# Fitting a nanobody to an XRE family transcriptional regulator

A tyrosine sits at the centre of this site, on a helix it shares with an isoleucine and two lysines, just beyond the N-terminal tail. The target is an XRE family transcriptional regulator from Lachnospiraceae, or possibly one domain of it. All structures and outcomes here were predicted, and none was measured.

Target sequence: MVGKMPEFKDMLKYFRIKEGLSQSELAEKLGMSASRISMYEVGKREPDFESEEKIADFFNTDLNTLRGRDVETNSNKISDPDIRRIQRAREKMSEQEKSKMMKILEASFDDYFGDDFIDEDND

Starting nanobody: EVQLVESGGGLVQAGGSLRLSCAASGFTISTFIPTWYRQAPGKEREWVAAILEDGGLRYADSVKGRFTISRDNSKNTVYLQMNSLKPEDTAVYYCNVHGITGGRYFYDYWGQGTQVTVSS

Predicted starting complex, target first:
């Protein structure tokens, strides 16, 4: 069994079944036609932004999750705003800049990085 | 090898019963959402029943009260007990498993299907 990167169609099916809904039942709850939901799930139609937001709100999920953004969705478990800011900044950095950032953190907060640093430097 | 093998289909008179089986090999079925679908000639495939991860059972309105989905984890097998069958239940019945495992990948795997024919 080989997994694939999920797309909107896969996430719609996944959430619908988790709520125990047929396509017709979901369509009724969203104020959409059953044919429209069916076309979404086979990938014959893409939702517009308003429809996508309505669907995400119904399932109590965010748009990235609903869109099957595997890498971004999985990394969204970082909910602390400060950590997300740091992550975005690191995405713009060279490897040399990332290393410098870690040296500053380790020097400033060594009590919290000590196990990793001390264990590796048991040298 | 990963396999889903349906069995138990056949010809039955209206009002009768059948039990479909879906035996899984090469993976543990309880880590996914096992689901039954059916497709009648010339129609779109429609969802029938599912067992959620928490053990909750879900049914389409058209089969509620007549069909029962169940699972035997020791046999890695899912069942669909179909009672009070109607000609409208005539279809190829498919076993499906799906879900996100490891937080990265969607799995969506289908059996070959088994024919159920309900005569009047």
């Amino acid at each position: 069994m080989v997994g694939k990167m999920p797309e909107f169609k896969d996430m719609l099916k996944y959430f619908r079944i988790k709520e125990g809904l047929s396509q017709s039942e979901l369509a009724e709850k969203l104020g959409m036609s059953a044919s429209r939901i069916s076309m979404y799930e086979v990938g014959k139609r893409e939702p517009d932004f308003e429809s996508e937001e309505k669907i995400a709100d119904f399932f109590n999920t965010d748009l990235n999750t609903l869109r099957g953004r595997d890498v971004e969705t999985n990394s969204n478990k970082i909910s602390d705003p400060d950590i997300r800011r740091i992550q975005r900044a690191r995405e713009k950095m060279s490897e040399q800049e990332k290393s410098k950032m870690m040296k500053i953190l380790e020097a400033s907060f060594d009590d919290y990085f000590g196990d990793d640093f001390i264990d590796e430097d048991n040298d | 090898e990963v396999q889903l093998v349906e069995s138990g289909g056949g010809l039955v008179q209206a009002g009768g019963s059948l039990r479909l089986s879906c035996a899984a090999s090469g993976f543990t079925i309880s880590t996914f959402i096992p689901t039954w679908y059916r497709q009648a000639p010339g129609k779109e495939r429609e969802w029938v029943a599912a067992i959620l991860e928490d053990g909750g059972l879900r049914y389409a309105d058209s089969v509620k009260g007549r069909f029962t989905i169940s699972r035997d984890n020791s046999k890695n097998t899912v069942y669909l007990q179909m009672n009070s069958l109607k000609p409208e239940d005539t279809a190829v019945y498919y076993c499906n498993v799906h879900g996100i495992t490891g937080g990265r990948y969607f799995y969506d795997y289908w059996g070959q299907g088994t024919q159920v024919t309900v005569s009047s």

Numbering is sequential along each chain and follows no antibody scheme. All mutations were in the nanobody, and each variant was compared with the parent sequence, the best design at that point.

## 1. L57->T/Y107->V

L57 in CDR2 had no steady target contact, while Y107 in CDR3 lay against target M1, V2 and G3. The pair was predicted to be tolerated, without gain, so the parent sequence stayed. T57 remained free and V107 touched only M1, suggesting that the ring's wider coverage of the tail was dispensable.

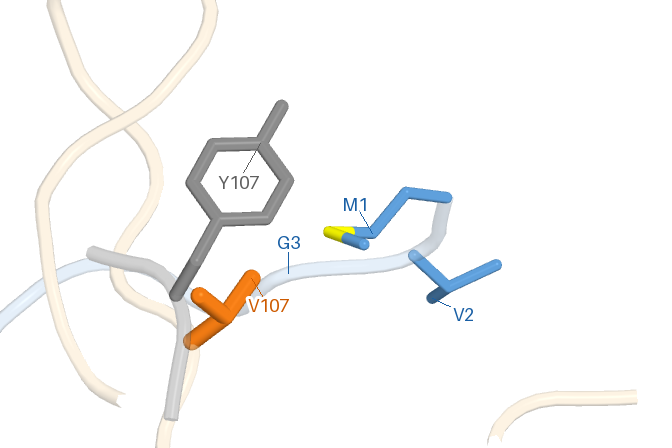
Y107->V beside target M1, V2 and G3, with the old side chain gray, the new one orange and target residues blue. Dashes in these pictures mark polar contacts in a single prediction; only those that persist from model to model count as bonds in the text.

## 2. Y107->L

The same tyrosine on the target's tail became leucine. Predicted affinity decreased, and the nanobody could not be placed reliably. Since valine had been tolerated, leucine's shape is a likelier cause than loss of the ring.

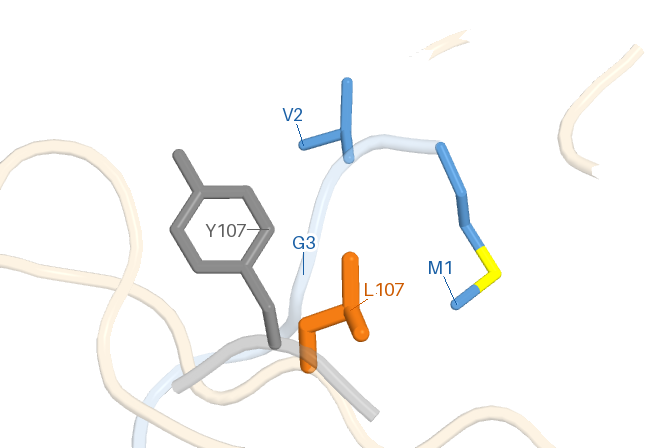
Y107->L beside target M1, V2 and G3.

## 3. G103->P

G103 in CDR3 made no lasting contact with the target. Proline here was predicted to be severely damaging and left the pose uncertain. Contacts do not explain this, but proline may forbid a backbone conformation that glycine allows.

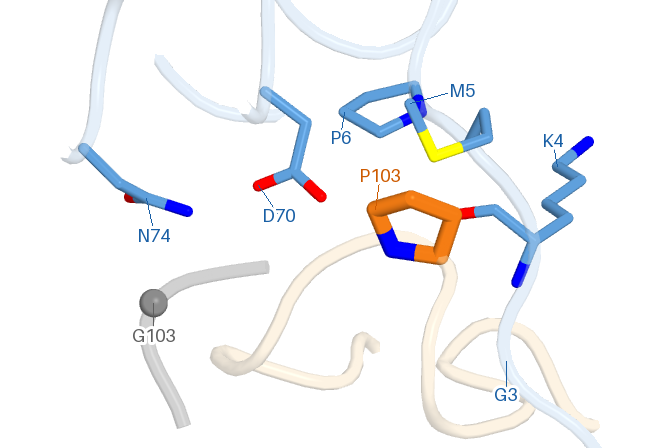
G103->P overlaid on the parent's pose, with target G3 to P6, D70 and N74.

## 4. G99->I/I100->L/Y105->F/Y109->S

In CDR3, G99 grazed target Y14, I100 met target M11 and Y14, Y105 covered target G3 to M5, and Y109 touched target M1. The variant scored far below the parent sequence, with no dependable pose. Crowding at position 99 is plausible, though no mutation was isolated.

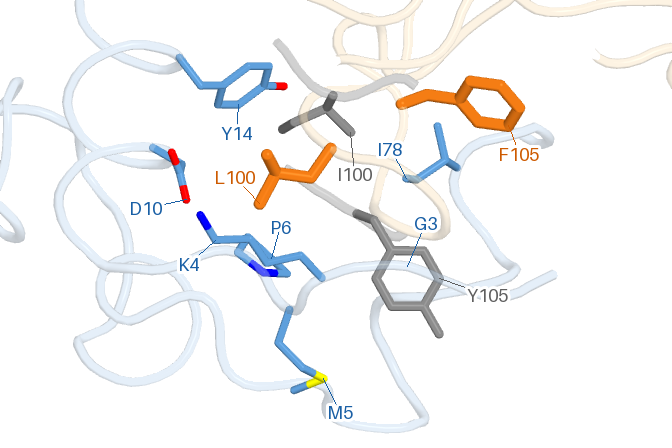
I100->L/Y105->F with target G3 to P6, D10 and Y14.

## 5. F32->I/L52->T/R58->K/F106->V

F32 in CDR1 touched target M1. In CDR2, L52 met target I17 and K18, and R58 met target G20. F106 in CDR3 formed a backbone-to-backbone hydrogen bond with target K4 and rested on P6, D10 and Y14. The predicted effect was strongly negative, and no convincing complex emerged. Shrinking several hydrophobic side chains together may have removed too much packing.

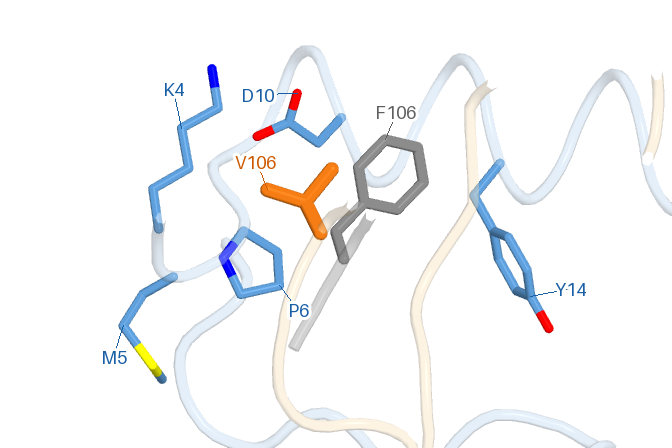
F106->V with target K4, M5, P6, D10 and Y14.

## 6. I100->Y/Y105->L

I100, against target M11 and Y14, became aromatic, while Y105, along target G3 to M5, became aliphatic. Predicted affinity decreased sharply, leaving no trustworthy pose. Tyrosine may be too large at position 100, or leucine a poor substitute for a flat ring along the tail.

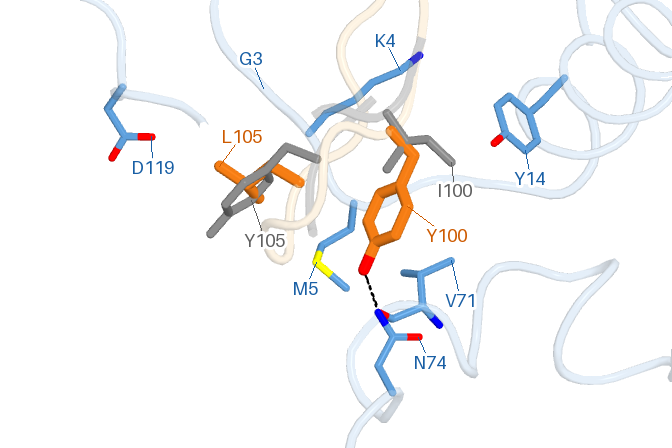
I100->Y/Y105->L with target G3 to M5, Y14 and V71.

## 7. F27->E/F32->I/A50->V/Y107->M

F27 and F32 of CDR1 joined Y107 around target M1, and A50 in CDR2 brushed target I17. This combination was predicted to be highly damaging, and its placement was unresolved. Stripping three rings from around the methionine while adding a charge could have spoiled its hydrophobic surroundings.

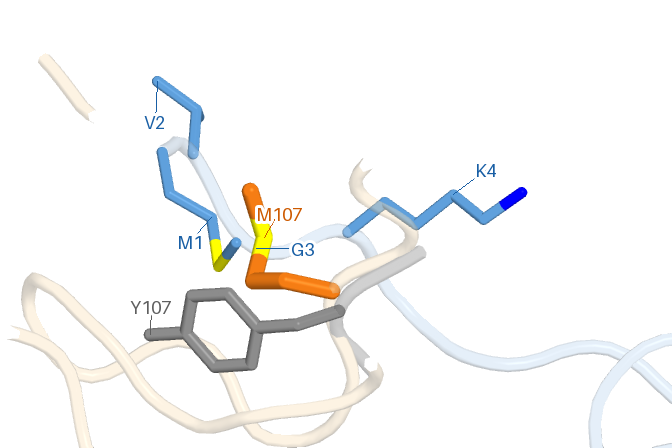
Y107->M overlaid on the parent's pose, with target M1 to K4.

## 8. L52->I/V97->Y/G99->I/Y109->K

L52 lay on target I17 and K18. In CDR3, V97 and G99 skimmed target M1 and Y14 respectively, and Y109 contacted M1. The variant scored far below the parent sequence and had no reliable pose. Added bulk at 97 and 99, or a charge near the methionine, might be responsible.

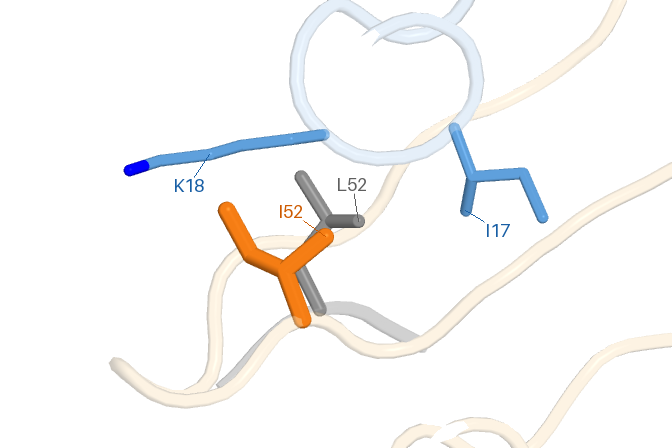
L52->I beside target I17 and K18.

## 9. T35->G/R58->Y/G103->Q/D108->Y

T35 in CDR1 grazed target I17, R58 touched target G20, G103 had no steady partner, and D108 in CDR3 formed a salt bridge with target K13. The predicted effect was again strongly negative. With the pose uncertain, the removed charge cannot be separated from altered loop flexibility or added bulk.

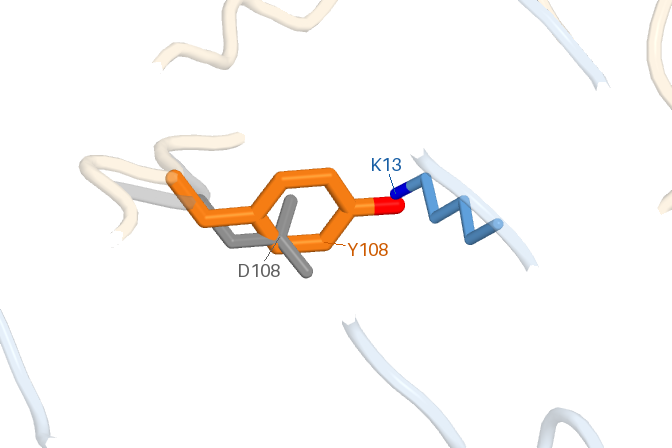
D108->Y overlaid on the parent's pose, with target K13.

## 10. T35->S/L52->I/H98->L/I100->L

All four positions faced the target helix: T35 lightly at I17, L52 at I17 and K18, CDR3's H98 across K13, Y14 and I17, and I100 at M11 and Y14. Predicted affinity increased, and this became the parent sequence.

S35 still grazed I17, and I52 kept only K18. L98 retained the histidine's partners, while L100 added target V71. Leucine probably suits the nonpolar surface of the lysine stem, tyrosine ring and isoleucine better than polar histidine does, but the gain belongs to the whole set.

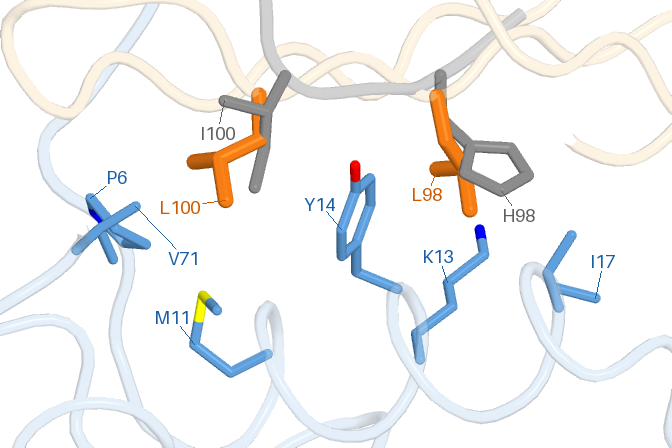
H98->L/I100->L with target M11, K13, Y14, I17 and V71.

## 11. S35->F/R104->K

S35 sat at the edge of target I17, and R104 in CDR3 leaned on target V71. The pair was predicted to be very damaging, with no well-defined complex. Position 35 may lack room for a ring, although losing the arginine could also matter.

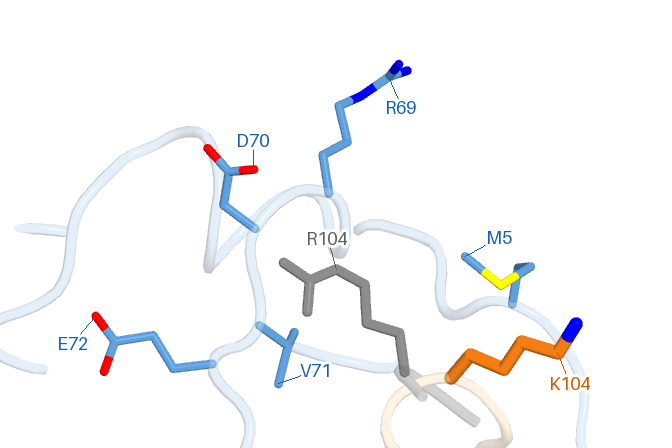
R104->K overlaid on the parent's pose, with target M5 and R69 to E72.

## 12. S35->T/L98->F/L100->I/Y107->S

S35 grazed target I17, L98 spanned target K13, Y14 and I17, L100 reached target M11, Y14 and V71, and Y107 covered the tail. The variant scored below the parent sequence.

T35 and F98 kept the same partners, but I100 held only V71, and S107 merely brushed target V2 and G3. Nanobody F32, I33 and F106 lost their packing on target M1, K18 and Y14 respectively. These losses apparently outweighed gains that included hydrogen bonds from nanobody Y37 and R58.

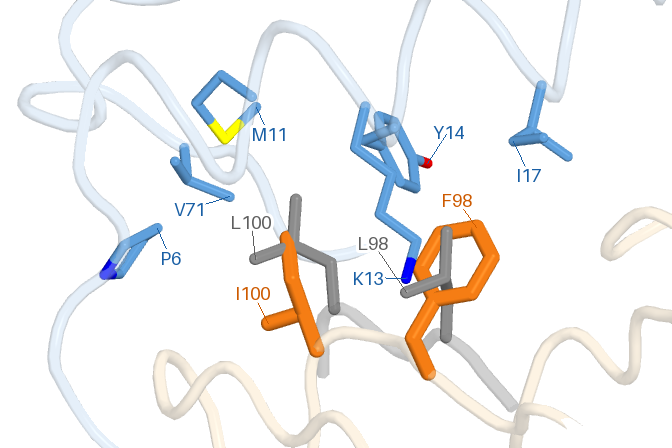
L98->F/L100->I with target M11, K13, Y14, I17 and V71.

## 13. N96->W

N96, at the base of CDR3, only just reached target K13. With tryptophan, predicted affinity decreased steeply and no credible pose remained. The broad double ring may not fit against the helix.

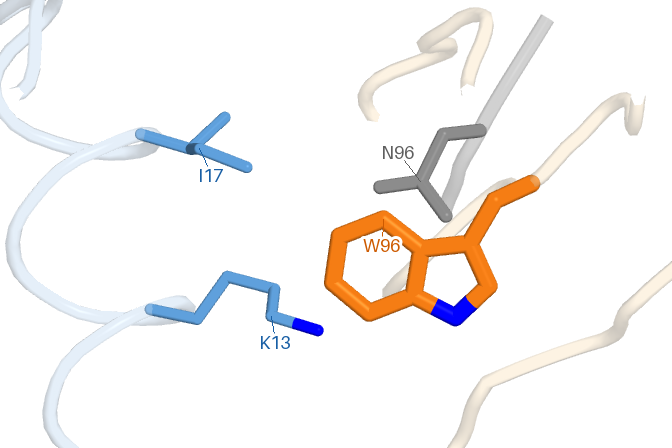
N96->W beside target K13 and I17.

## 14. P34->S/Y107->V

P34 in CDR1 had no steady partner, and Y107 still lay on target M1 to G3. The pair was predicted to be advantageous and was carried forward.

S34 made no steady contact either, and V107 touched only M1. Nanobody R58 gained a hydrogen bond to the target K18 backbone, while Y109 lost its contacts with target M1 and the V2 backbone. The contacts do not readily explain the gain. Y107->V had brought no benefit in the first variant, so serine may have relaxed CDR1, but the background also differed.

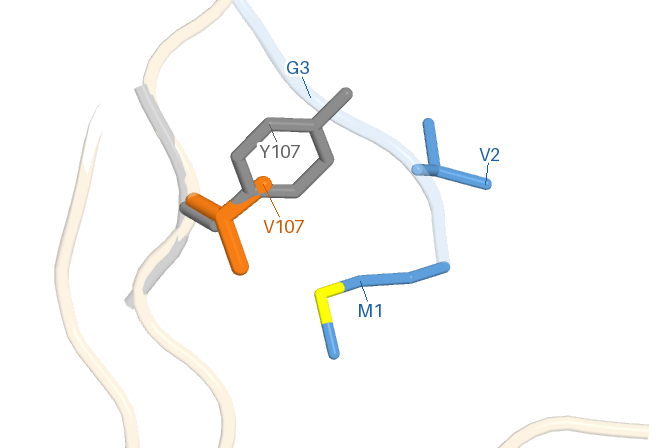
Y107->V beside target M1, V2 and G3.

## 15. N96->Y

N96, in marginal contact with target K13, now became tyrosine. The predicted effect was positive, giving a new parent sequence.

Y96 hydrogen-bonded to K13 and packed against both it and target I17. Framework Y37 gained a hydrogen bond to target R16 and contact with I17, although nanobody D108 lost its K13 salt bridge and F106 left target Y14. Tyrosine seems to offer what tryptophan could not: a narrower ring tipped with a hydroxyl for the lysine.

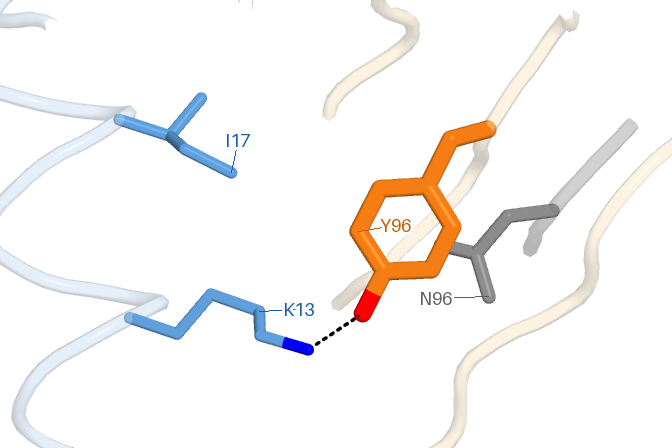
N96->Y beside target K13 and I17.

## 16. F32->G/Y96->N/L98->F/V107->S

F32 and V107 contacted target M1, while Y96 and L98 shared target K13 and I17. The variant scored far below the parent sequence, which was retained.

N96 still hydrogen-bonded to K13, F98 kept the leucine's partners, and the D108 salt bridge returned. However, nanobody positions 27, 32 and 107 lost M1, positions 37 and 96 lost I17, and L100 lost target Y14. Polar contacts seemingly could not replace that packing.

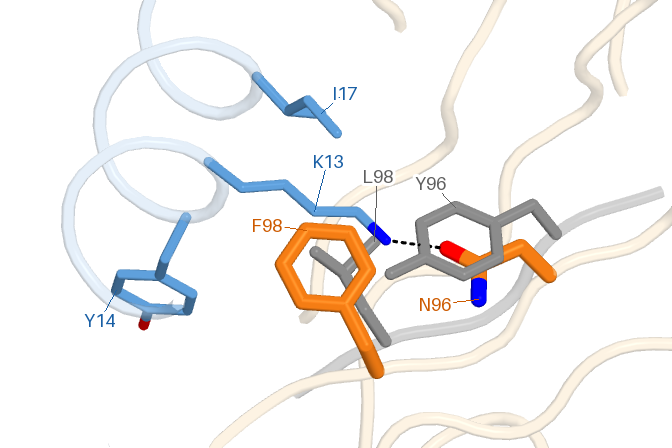
Y96->N/L98->F with target K13, Y14 and I17.

## The final design and what the target wants

Variant 15 was the best overall and scored far above the start, carrying P34->S/T35->S/L52->I/N96->Y/H98->L/I100->L/Y107->V.

Final nanobody: EVQLVESGGGLVQAGGSLRLSCAASGFTISTFISSWYRQAPGKEREWVAAIIEDGGLRYADSVKGRFTISRDNSKNTVYLQMNSLKPEDTAVYYCYVLGLTGGRYFVDYWGQGTQVTVSS

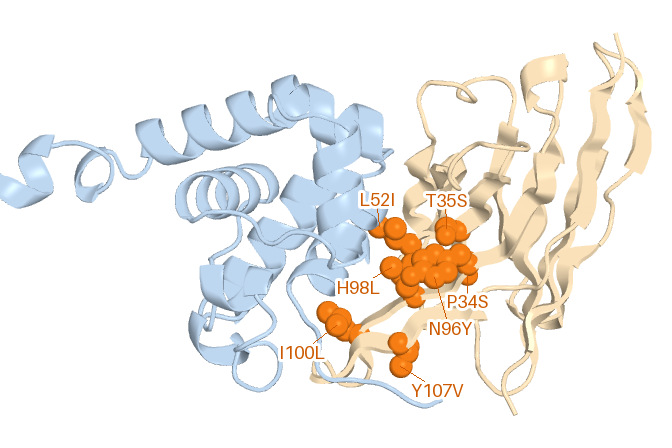
The final complex, with the target pale blue, the nanobody pale orange and side chains that differ from the start as orange spheres.

The predictions favor hydrophobic cover over target K13, Y14 and I17, with tyrosine at nanobody position 96 and leucines at 98 and 100, supported by framework Y37 and W47. Only the benefit of Y96 was isolated. Around this core, the final model placed salt bridges from nanobody E53 to target K18 and from R104 to target E72.

Along the target's tail, the predictions favor keeping nanobody F27 and F32 around the first methionine, with Y105 and F106 on the following residues, while valine suffices at 107. They disfavor tryptophan at 96, proline at 103 and leucine at 107. Less certainly, because the mutations came in groups, they also disfavor bulk at 35 or 99 and loss of the CDR1 rings.